User: Which surface of the DUF6504 domain-containing protein from Arsenicicoccus does this nanobody cover?

Target: MRRCEDTIEVRYELRQEGRPVQFIWRGRLYDVRSVVDHWRERRPWWREVPDTRSITPADLEEEVWRVEAAPGRSGSLGVYDLAVRGSRWQLVRLSD

Starting nanobody: EVQLQASGGGLVQPGGSLRLSCAASGITLSLYSVSWYRQAPGKQREVVATIDSEGNIFYQDSVEGRFTISRDMAKNTVYLQMNSLKPEDTAVYFCNAFSWDNPEADYWGQGTQVTVSS

Structure prediction before any mutation:
Amino acid sequence: MRRCEDTIEVRYELRQEGRPVQFIWRGRLYDVRSVVDHWRERRPWWREVPDTRSITPADLEEEVWRVEAAPGRSGSLGVYDLAVRGSRWQLVRLSD
Amino acid sequence: EVQLQASGGGLVQPGGSLRLSCAASGITLSLYSVSWYRQAPGKQREVVATIDSEGNIFYQDSVEGRFTISRDMAKNTVYLQMNSLKPEDTAVYFCNAFSWDNPEADYWGQGTQVTVSS
Repeated sequence: MRRCEDTIEVRYELRQEGRPVQFIWRGRLYDVRSVVDHWRERRPWWREVPDTRSITPADLEEEVWRVEAAPGRSGSLGVYDLAVRGSRWQLVRLSD
Repeated sequence: EVQLQASGGGLVQPGGSLRLSCAASGITLSLYSVSWYRQAPGKQREVVATIDSEGNIFYQDSVEGRFTISRDMAKNTVYLQMNSLKPEDTAVYFCNAFSWDNPEADYWGQGTQVTVSS
């Protein structure tokens, strides 16, 4: 899978533990077709943000959702890793 | 009580046009994102178009250039203008008001049937 660090907007469902259902990436609307996997990852903080005064163990971890999604019915189905920390989502890896 | 009502569906020939309306009461739609979804029989519901609270507009690939989402803040209504309709656009269309920041704000209306057939 290719690496990416794009901030995205993700619609998710509370009733299903925050499962993503839809996202906006590079101005395109993506429909989540399935969730492949869901796990936690440690983020390499030293590459992202120089401000270390507020870092806790929770600040170094984020939830990752691996999803199959497409920008339309006839669009290519791809695999996307959507990472979330707090209310902030990023697309971190993809295979389209 | 929050209510969304989708209307404007019907039977139309391929190449025809329809305009769907989603009227809301109990919320101010301009404070939310609004999506149009569609669901054909036996298929998973899919998102078609979204307009966010800032007025940014996004379409799924299969409808871009044919469908136009818009809103009228005075009438608390969101529209979907559907041009160049194809048989594959046949579905029940639903409107949904939601917030990216507050997933508890998630309101669905009853659907309106769109049928594209010769």

Advisor: It covers a face of strands carrying target Glu9, Arg11, Gln22, Ile24 and Leu29, plus the loop from Pro71 to Arg73, mainly using its framework, CDR2 and CDR3. Every structure and binding outcome here is computed, not measured. Numbering runs sequentially along each chain, without an antibody scheme. Swaps are always in the nanobody and are made on the template, the best design so far.

User: What do Ser35→Thr and Thr50→Val do to the strength of the complex?

Advisor: They are predicted to weaken it greatly. Ser35 in CDR1 only grazes target Gln22, but Thr50 in CDR2 hydrogen-bonds to it, which valine's side chain cannot do. That loss may matter, though the variant has no reliable pose to inspect. The template stays.

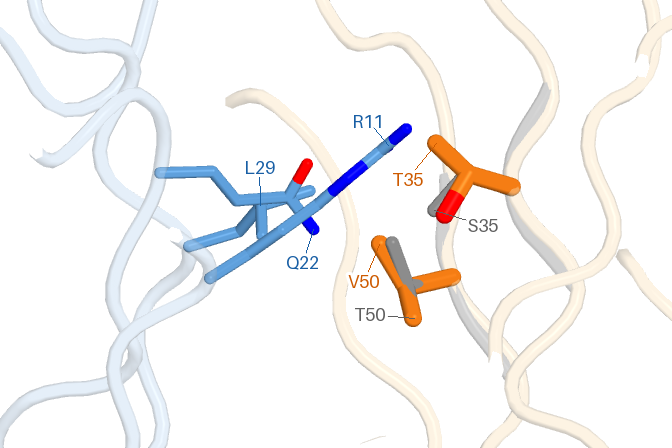
Thr50→Val and Ser35→Thr overlaid on the earlier pose, with old side chains gray, new ones orange, and target Arg11, Gln22 and Leu29 blue. The close-ups each come from a single predicted structure, whose polar contacts are dashed; the text counts only contacts that most of the models share.

User: Is Phe58→Tyr favourable or unfavourable for binding?

Advisor: Favourable in the prediction, and this becomes the template. Either ring at this CDR2 position rests against target Ile24 and Gly27. The hydroxyl adds polarity, but the unchanged contacts don't explain the gain.

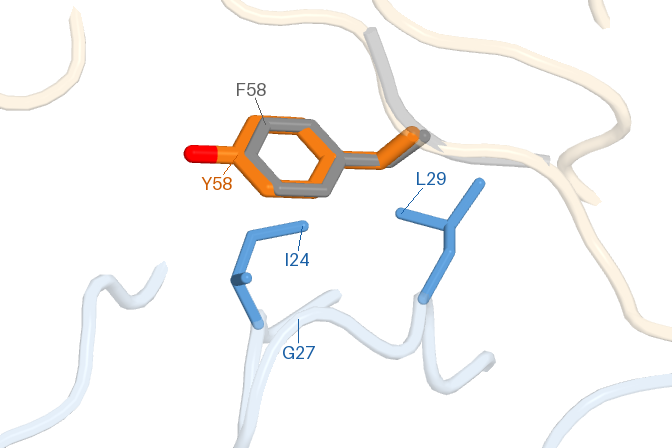
Phe58→Tyr beside target Ile24, Gly27 and Leu29.

User: Is binding worse or better with Ser35→Asp and Pro103→Asn?

Advisor: Far worse, as modelled, so both are dropped. In the template, Ser35 hydrogen-bonds to target Gln22, and Pro103 in CDR3 lies against target Tyr12 and Leu14. The variant cannot be placed with confidence; burying a charge or loosening the loop could be responsible.

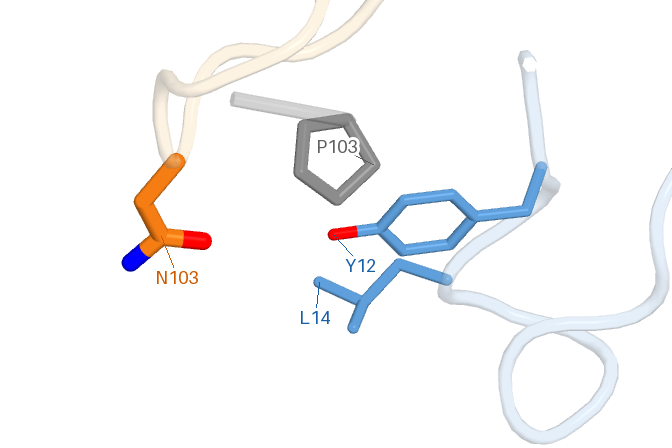
Pro103→Asn overlaid on the earlier pose, near target Tyr12 and Leu14.

User: What affinity change is expected for Tyr58→Trp with Asn96→Gln?

Advisor: A predicted decrease, so the template stands. Tyr58 meets target Ile24 and Gly27, while Asn96 in CDR3 hydrogen-bonds to target Arg11. Both replacements are larger and may fit poorly, but their contacts are uncertain.

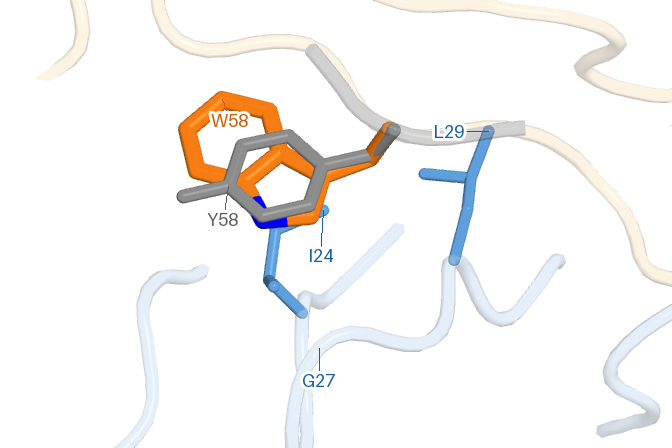
Tyr58→Trp beside target Ile24, Gly27 and Leu29.

User: Would you expect Asn56→Arg and Tyr58→Phe to help the nanobody engage?

Advisor: No, they should hinder engagement, and neither is kept. Asn56 in CDR2 has no stable target contact, and the variant has no dependable pose. Undoing the earlier tyrosine gain beside target Ile24 plausibly contributes.

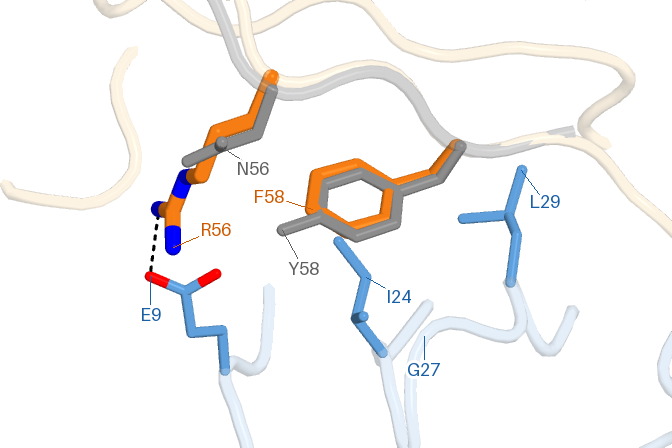
Tyr58→Phe and Asn56→Arg with target Glu9, Ile24, Gly27 and Leu29.

User: What does Ile57→Glu do to the strength of the complex?

Advisor: Nothing notable is predicted, and the template is unchanged. Neither side chain at this CDR2 position consistently touches the target, which may be why the charge is tolerated.

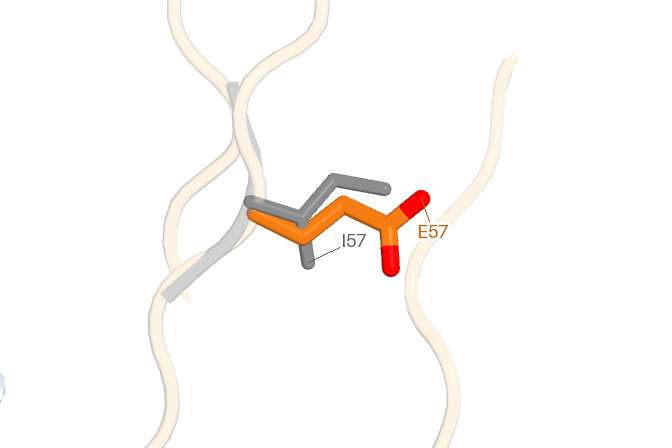
Ile57→Glu, with no target residue close enough to draw.

User: Are Thr28→Ile, Trp100→Phe and Ala105→Leu favourable or unfavourable together?

Advisor: Favourable, as computed, and all three enter the template. In CDR3, the smaller Phe100 ring retains tryptophan's packing against target Glu9, Val10, Arg11 and Ile24, though not Gln22. Positions 28 in CDR1 and 105 in CDR3 make no lasting contact before or after. Elsewhere, binder Gln44 now leans on target Arg33, and binder Thr50 on target Leu29. No single swap can take the credit.

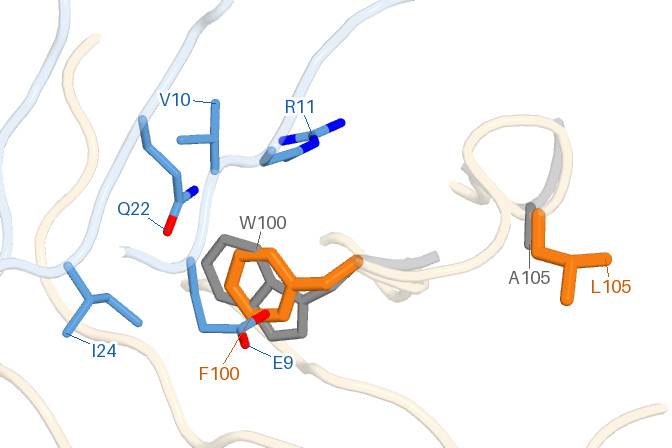
Trp100→Phe and Ala105→Leu with target Glu9, Val10, Arg11, Gln22 and Ile24.

User: Is binding worse or better with Ile57→Gln and Asp101→Asn?

Advisor: Better, by prediction, and both carry forward. Asp101 in CDR3 puts a negative charge near target Glu9. Neutral Asn101 instead hydrogen-bonds to Glu9, bonds to the backbone of target Val10 through its side chain and backbone, and packs against target Trp89. Binder Tyr37 gains packing on target Arg11, while binder Thr50 loses it on target Leu29. Position 57 stays out of contact, so trading repulsion for hydrogen bonding is the likelier cause, though it isn't isolated.

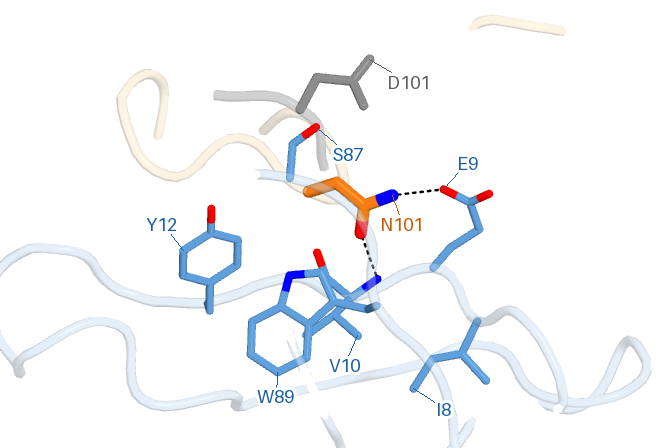
Asp101→Asn near target Glu9, Val10 and Trp89, with the old binder overlaid on the new pose.

User: How is affinity expected to change with Tyr59→Trp, Phe98→Tyr and Phe100→Leu?

Advisor: A large decrease is predicted, so none is kept. Position 59 in CDR2 still only brushes target Leu29. Tyr98 in CDR3 keeps the packing on target Arg11 and adds a hydrogen bond to target Tyr12's backbone. Leu100, however, holds only target Glu9, losing Val10 and Ile24, and binder Ser35, Tyr37 and Gln44 lose contacts too. Leucine may cover this patch less well than a flat ring.

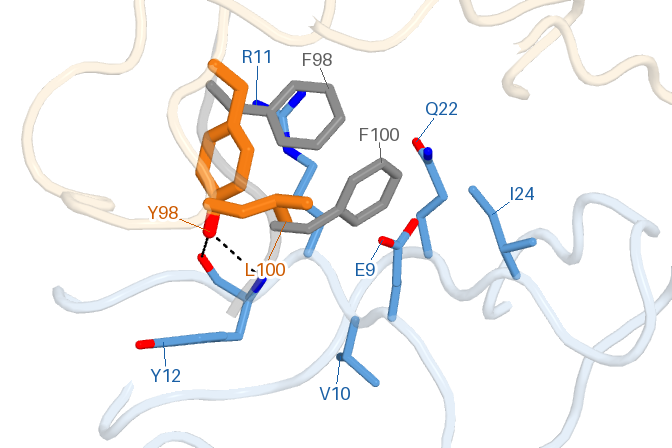
Phe100→Leu and Phe98→Tyr with target Glu9, Val10, Arg11, Tyr12 and Ile24.

User: Would you expect Tyr58→Leu to help engagement?

Advisor: No, it should hinder it severely, so tyrosine stays. No trustworthy pose emerges, but this lone swap suggests that target Ile24 and Gly27 suit a broad ring better than a branched aliphatic group.

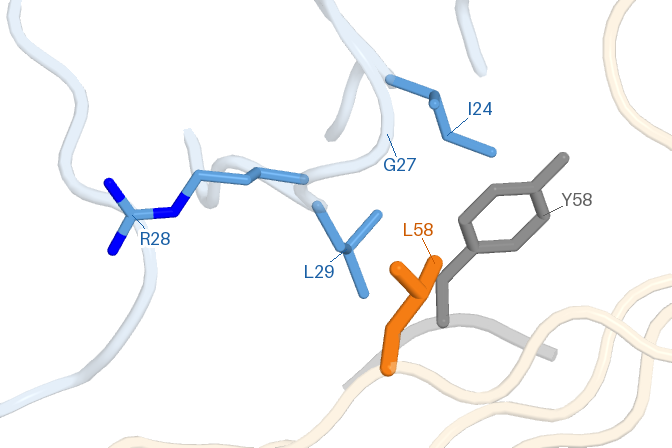
Tyr58→Leu beside target Ile24, Gly27, Arg28 and Leu29.

User: What do Tyr32→Leu and Ser99→Pro do to the complex?

Advisor: They are predicted to strengthen it, giving a new template. Neither position 32 in CDR1 nor 99 in CDR3 steadily touches the target, before or after, but binder Phe100 gains packing on target Gln22. Proline might stiffen CDR3 in a useful shape, although the pair's effects can't be separated.

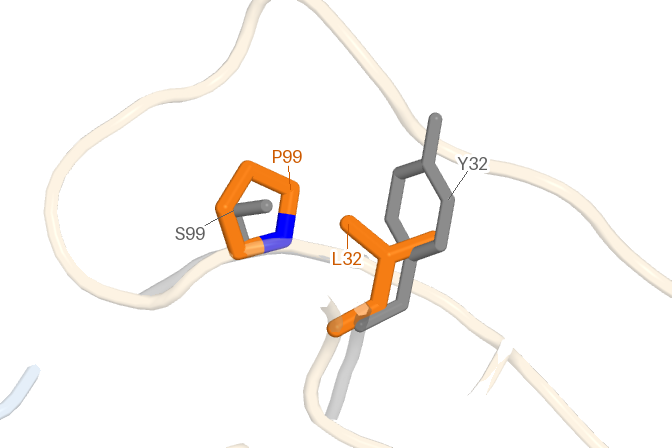
Tyr32→Leu and Ser99→Pro, with no target residue near enough to show.

User: Are Phe100→Gln and Asn101→Ser favourable or unfavourable?

Advisor: Strongly unfavourable in the model, and both are discarded. Gln100 hydrogen-bonds to target Glu9 but gives up the ring's broad packing. Ser101 loses asparagine's hold on target Glu9, Val10, Tyr12 and Trp89. Polarity alone seems insufficient here.

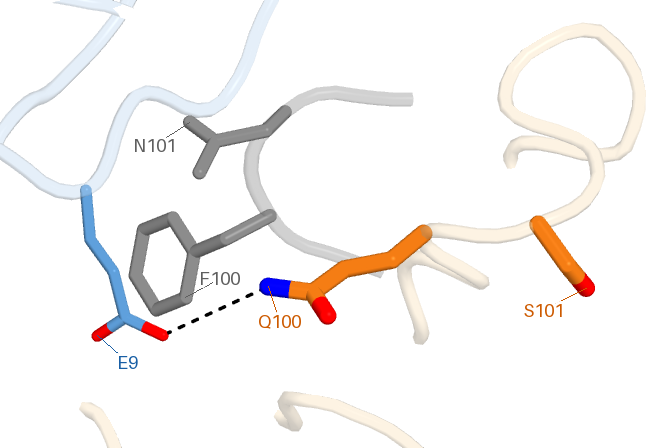
Phe100→Gln and Asn101→Ser near target Glu9, with the old binder overlaid on the new pose.

User: Is binding worse or better with Phe98→His?

Advisor: Worse, as predicted, so phenylalanine remains. Both rings lie against target Arg11, so the contacts alone don't say why. Phenylalanine may offer arginine's positive charge a better aromatic face.

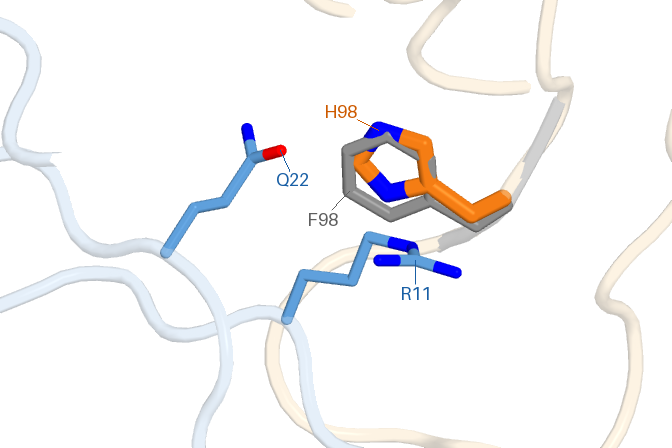
Phe98→His beside target Arg11 and Gln22.

User: What is the expected affinity change for the Phe100→Lys variant?

Advisor: A large computed decrease, so the template holds. Lysine forms a salt bridge with target Glu9 but loses the packing across target Val10, Arg11, Gln22 and Ile24. Binder Asn101 also loses its hydrogen bonds to target Glu9 and Val10, suggesting that the ring helps position its neighbour.

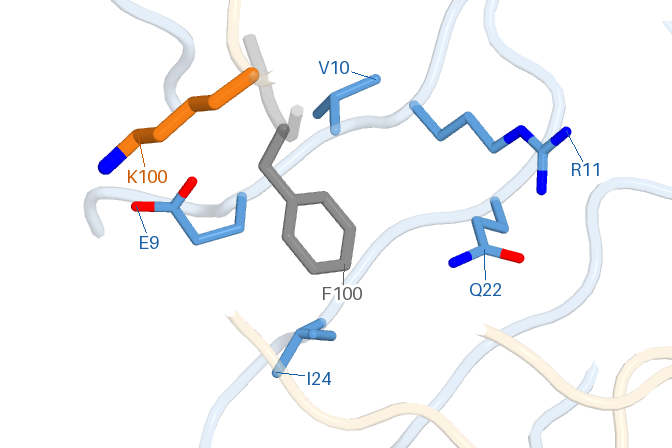
Phe100→Lys with target Glu9, Val10, Arg11, Gln22 and Ile24.

User: Should Tyr59→Phe and Asn101→Leu help the nanobody engage?

Advisor: No, they are expected to hinder it greatly, and neither is adopted. Position 59 skims target Leu29 either way. Leu101 resembles asparagine in size but lacks its amide, and the hydrogen-bond network gives way to a glancing touch on target Tyr12. Binder Phe100 also slips off target Glu9 and Gln22, so the neighbours may support each other.

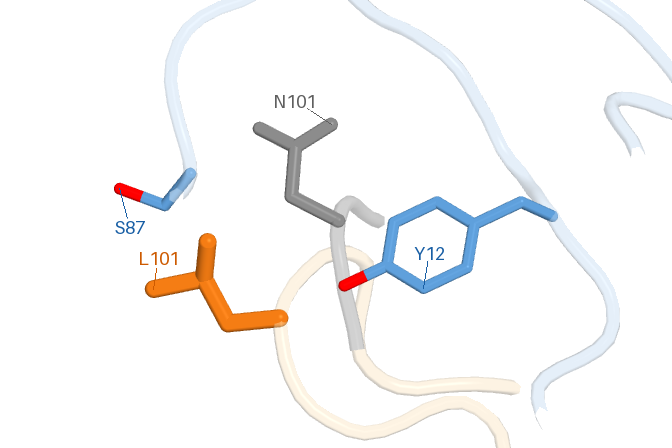
Asn101→Leu near target Tyr12 and Ser87, with the old binder overlaid on the new pose.

User: What do Asn102→Arg and Asp106→Tyr do to the strength of the complex?

Advisor: They weaken it sharply in the prediction, so these CDR3 swaps are dropped. Arg102 loses a faint contact with target Tyr12. Tyr106 settles against target Leu14 and Arg15, giving up aspartate's salt bridge to target Arg11. Binder Asn96 also loses its bond to that arginine, and binder Phe100 leaves target Glu9 and Val10. The bridge may anchor the loop.

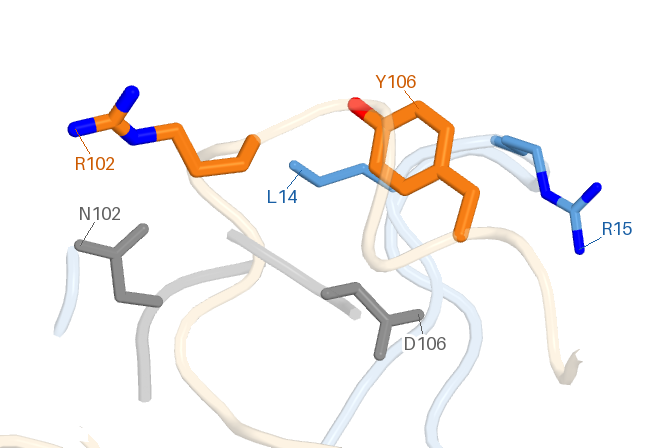
Asp106→Tyr and Asn102→Arg near target Leu14 and Arg15, with the old binder overlaid on the new pose.

User: Are Thr50→Arg, Asn101→His and Glu104→Thr favourable or unfavourable?

Advisor: Very unfavourable, as modelled, and the template stays. Thr50 bonds to target Gln22 and Asn101 to the target strand around Val10, whereas Glu104 in CDR3 hardly reaches target Leu14. Bulkier residues could disrupt the first two sites, but no reliable pose confirms this.

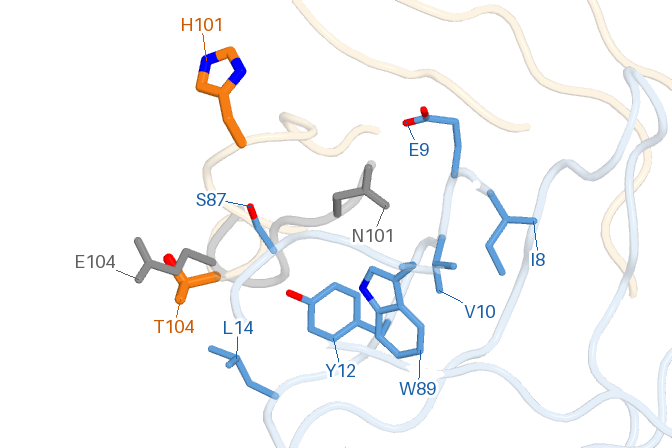
Asn101→His and Glu104→Thr overlaid on the earlier pose, near target Glu9, Val10, Leu14 and Trp89.

User: Is binding worse or better with Tyr58→His, Phe100→Leu and Asn101→Asp?

Advisor: Predicted binding is far worse, so none carries forward. The variant replaces both rings that meet target Ile24 and restores a negative charge that could repel target Glu9. Its placement is uncertain, and any of these might contribute.

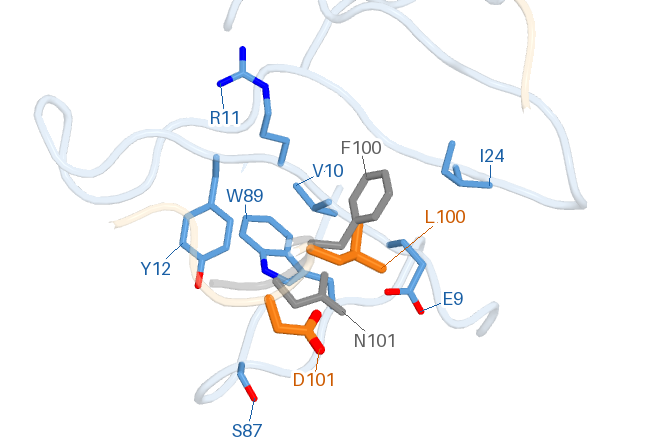
Phe100→Leu and Asn101→Asp overlaid on the earlier pose, near target Glu9, Val10, Ile24 and Trp89.

User: What affinity change is expected with Tyr58→Asp and Asn96→Tyr?

Advisor: A steep predicted decrease, leaving the template as it is. Aspartate removes the ring against target Ile24 and Gly27, while tyrosine may crowd the site where Asn96 bonds to target Arg11. Without a credible pose, the cause remains an inference.

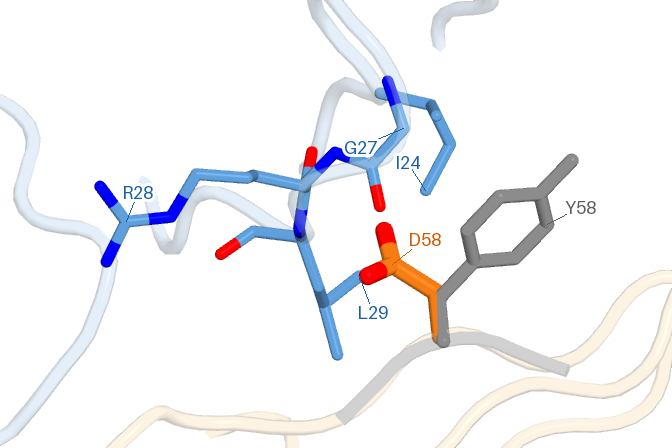
Tyr58→Asp overlaid on the earlier pose, beside target Ile24, Gly27, Arg28 and Leu29.

User: Which design comes out best overall?

Advisor: The current template, predicted to bind far better than the start, with a confidently modelled interface. It carries Thr28→Ile, Tyr32→Leu, Ile57→Gln, Phe58→Tyr, Ser99→Pro, Trp100→Phe, Asp101→Asn and Ala105→Leu.

Its sequence: EVQLQASGGGLVQPGGSLRLSCAASGIILSLLSVSWYRQAPGKQREVVATIDSEGNQYYQDSVEGRFTISRDMAKNTVYLQMNSLKPEDTAVYFCNAFPFNNPELDYWGQGTQVTVSS

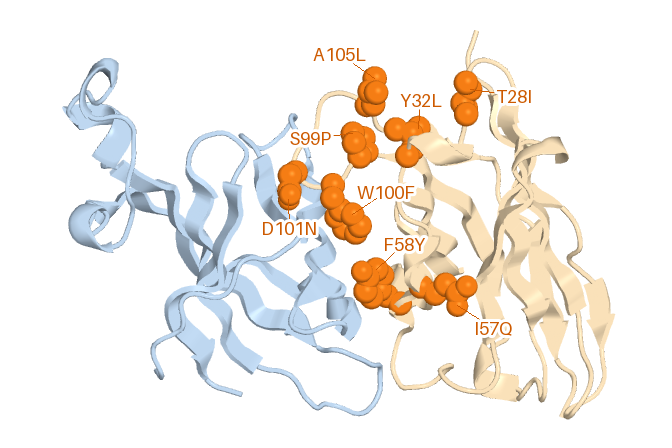
The whole final complex, with the target pale blue, the binder pale orange and side chains differing from the start as orange spheres.

User: What does this target want from a binder?

Advisor: The predictions favour aromatic rings across its strands: binder Tyr58 on target Ile24 and Gly27, binder Phe98 on target Arg11, and binder Phe100 across target Glu9, Val10, Arg11, Gln22 and Ile24. Single swaps support each choice.

They also favour a precise polar fit, though that evidence comes from combined swaps. Binder Asn101 offers a neutral amide to target Glu9 and the Val10 backbone, binder Asn96 and acidic Asp106 hold target Arg11, and the small hydroxyl residues at binder positions 35 and 50 meet target Gln22. Framework contacts from binder Tyr37, Glu46 and Val47 persist but are never varied.

The predictions argue against leucine at binder position 58, histidine at 98 and non-aromatic residues at 100, and less directly against an acid at 101 or losing the acid at 106. In these models, a new salt bridge or hydrogen bond does not make up for losing the broad packing of binder Phe100.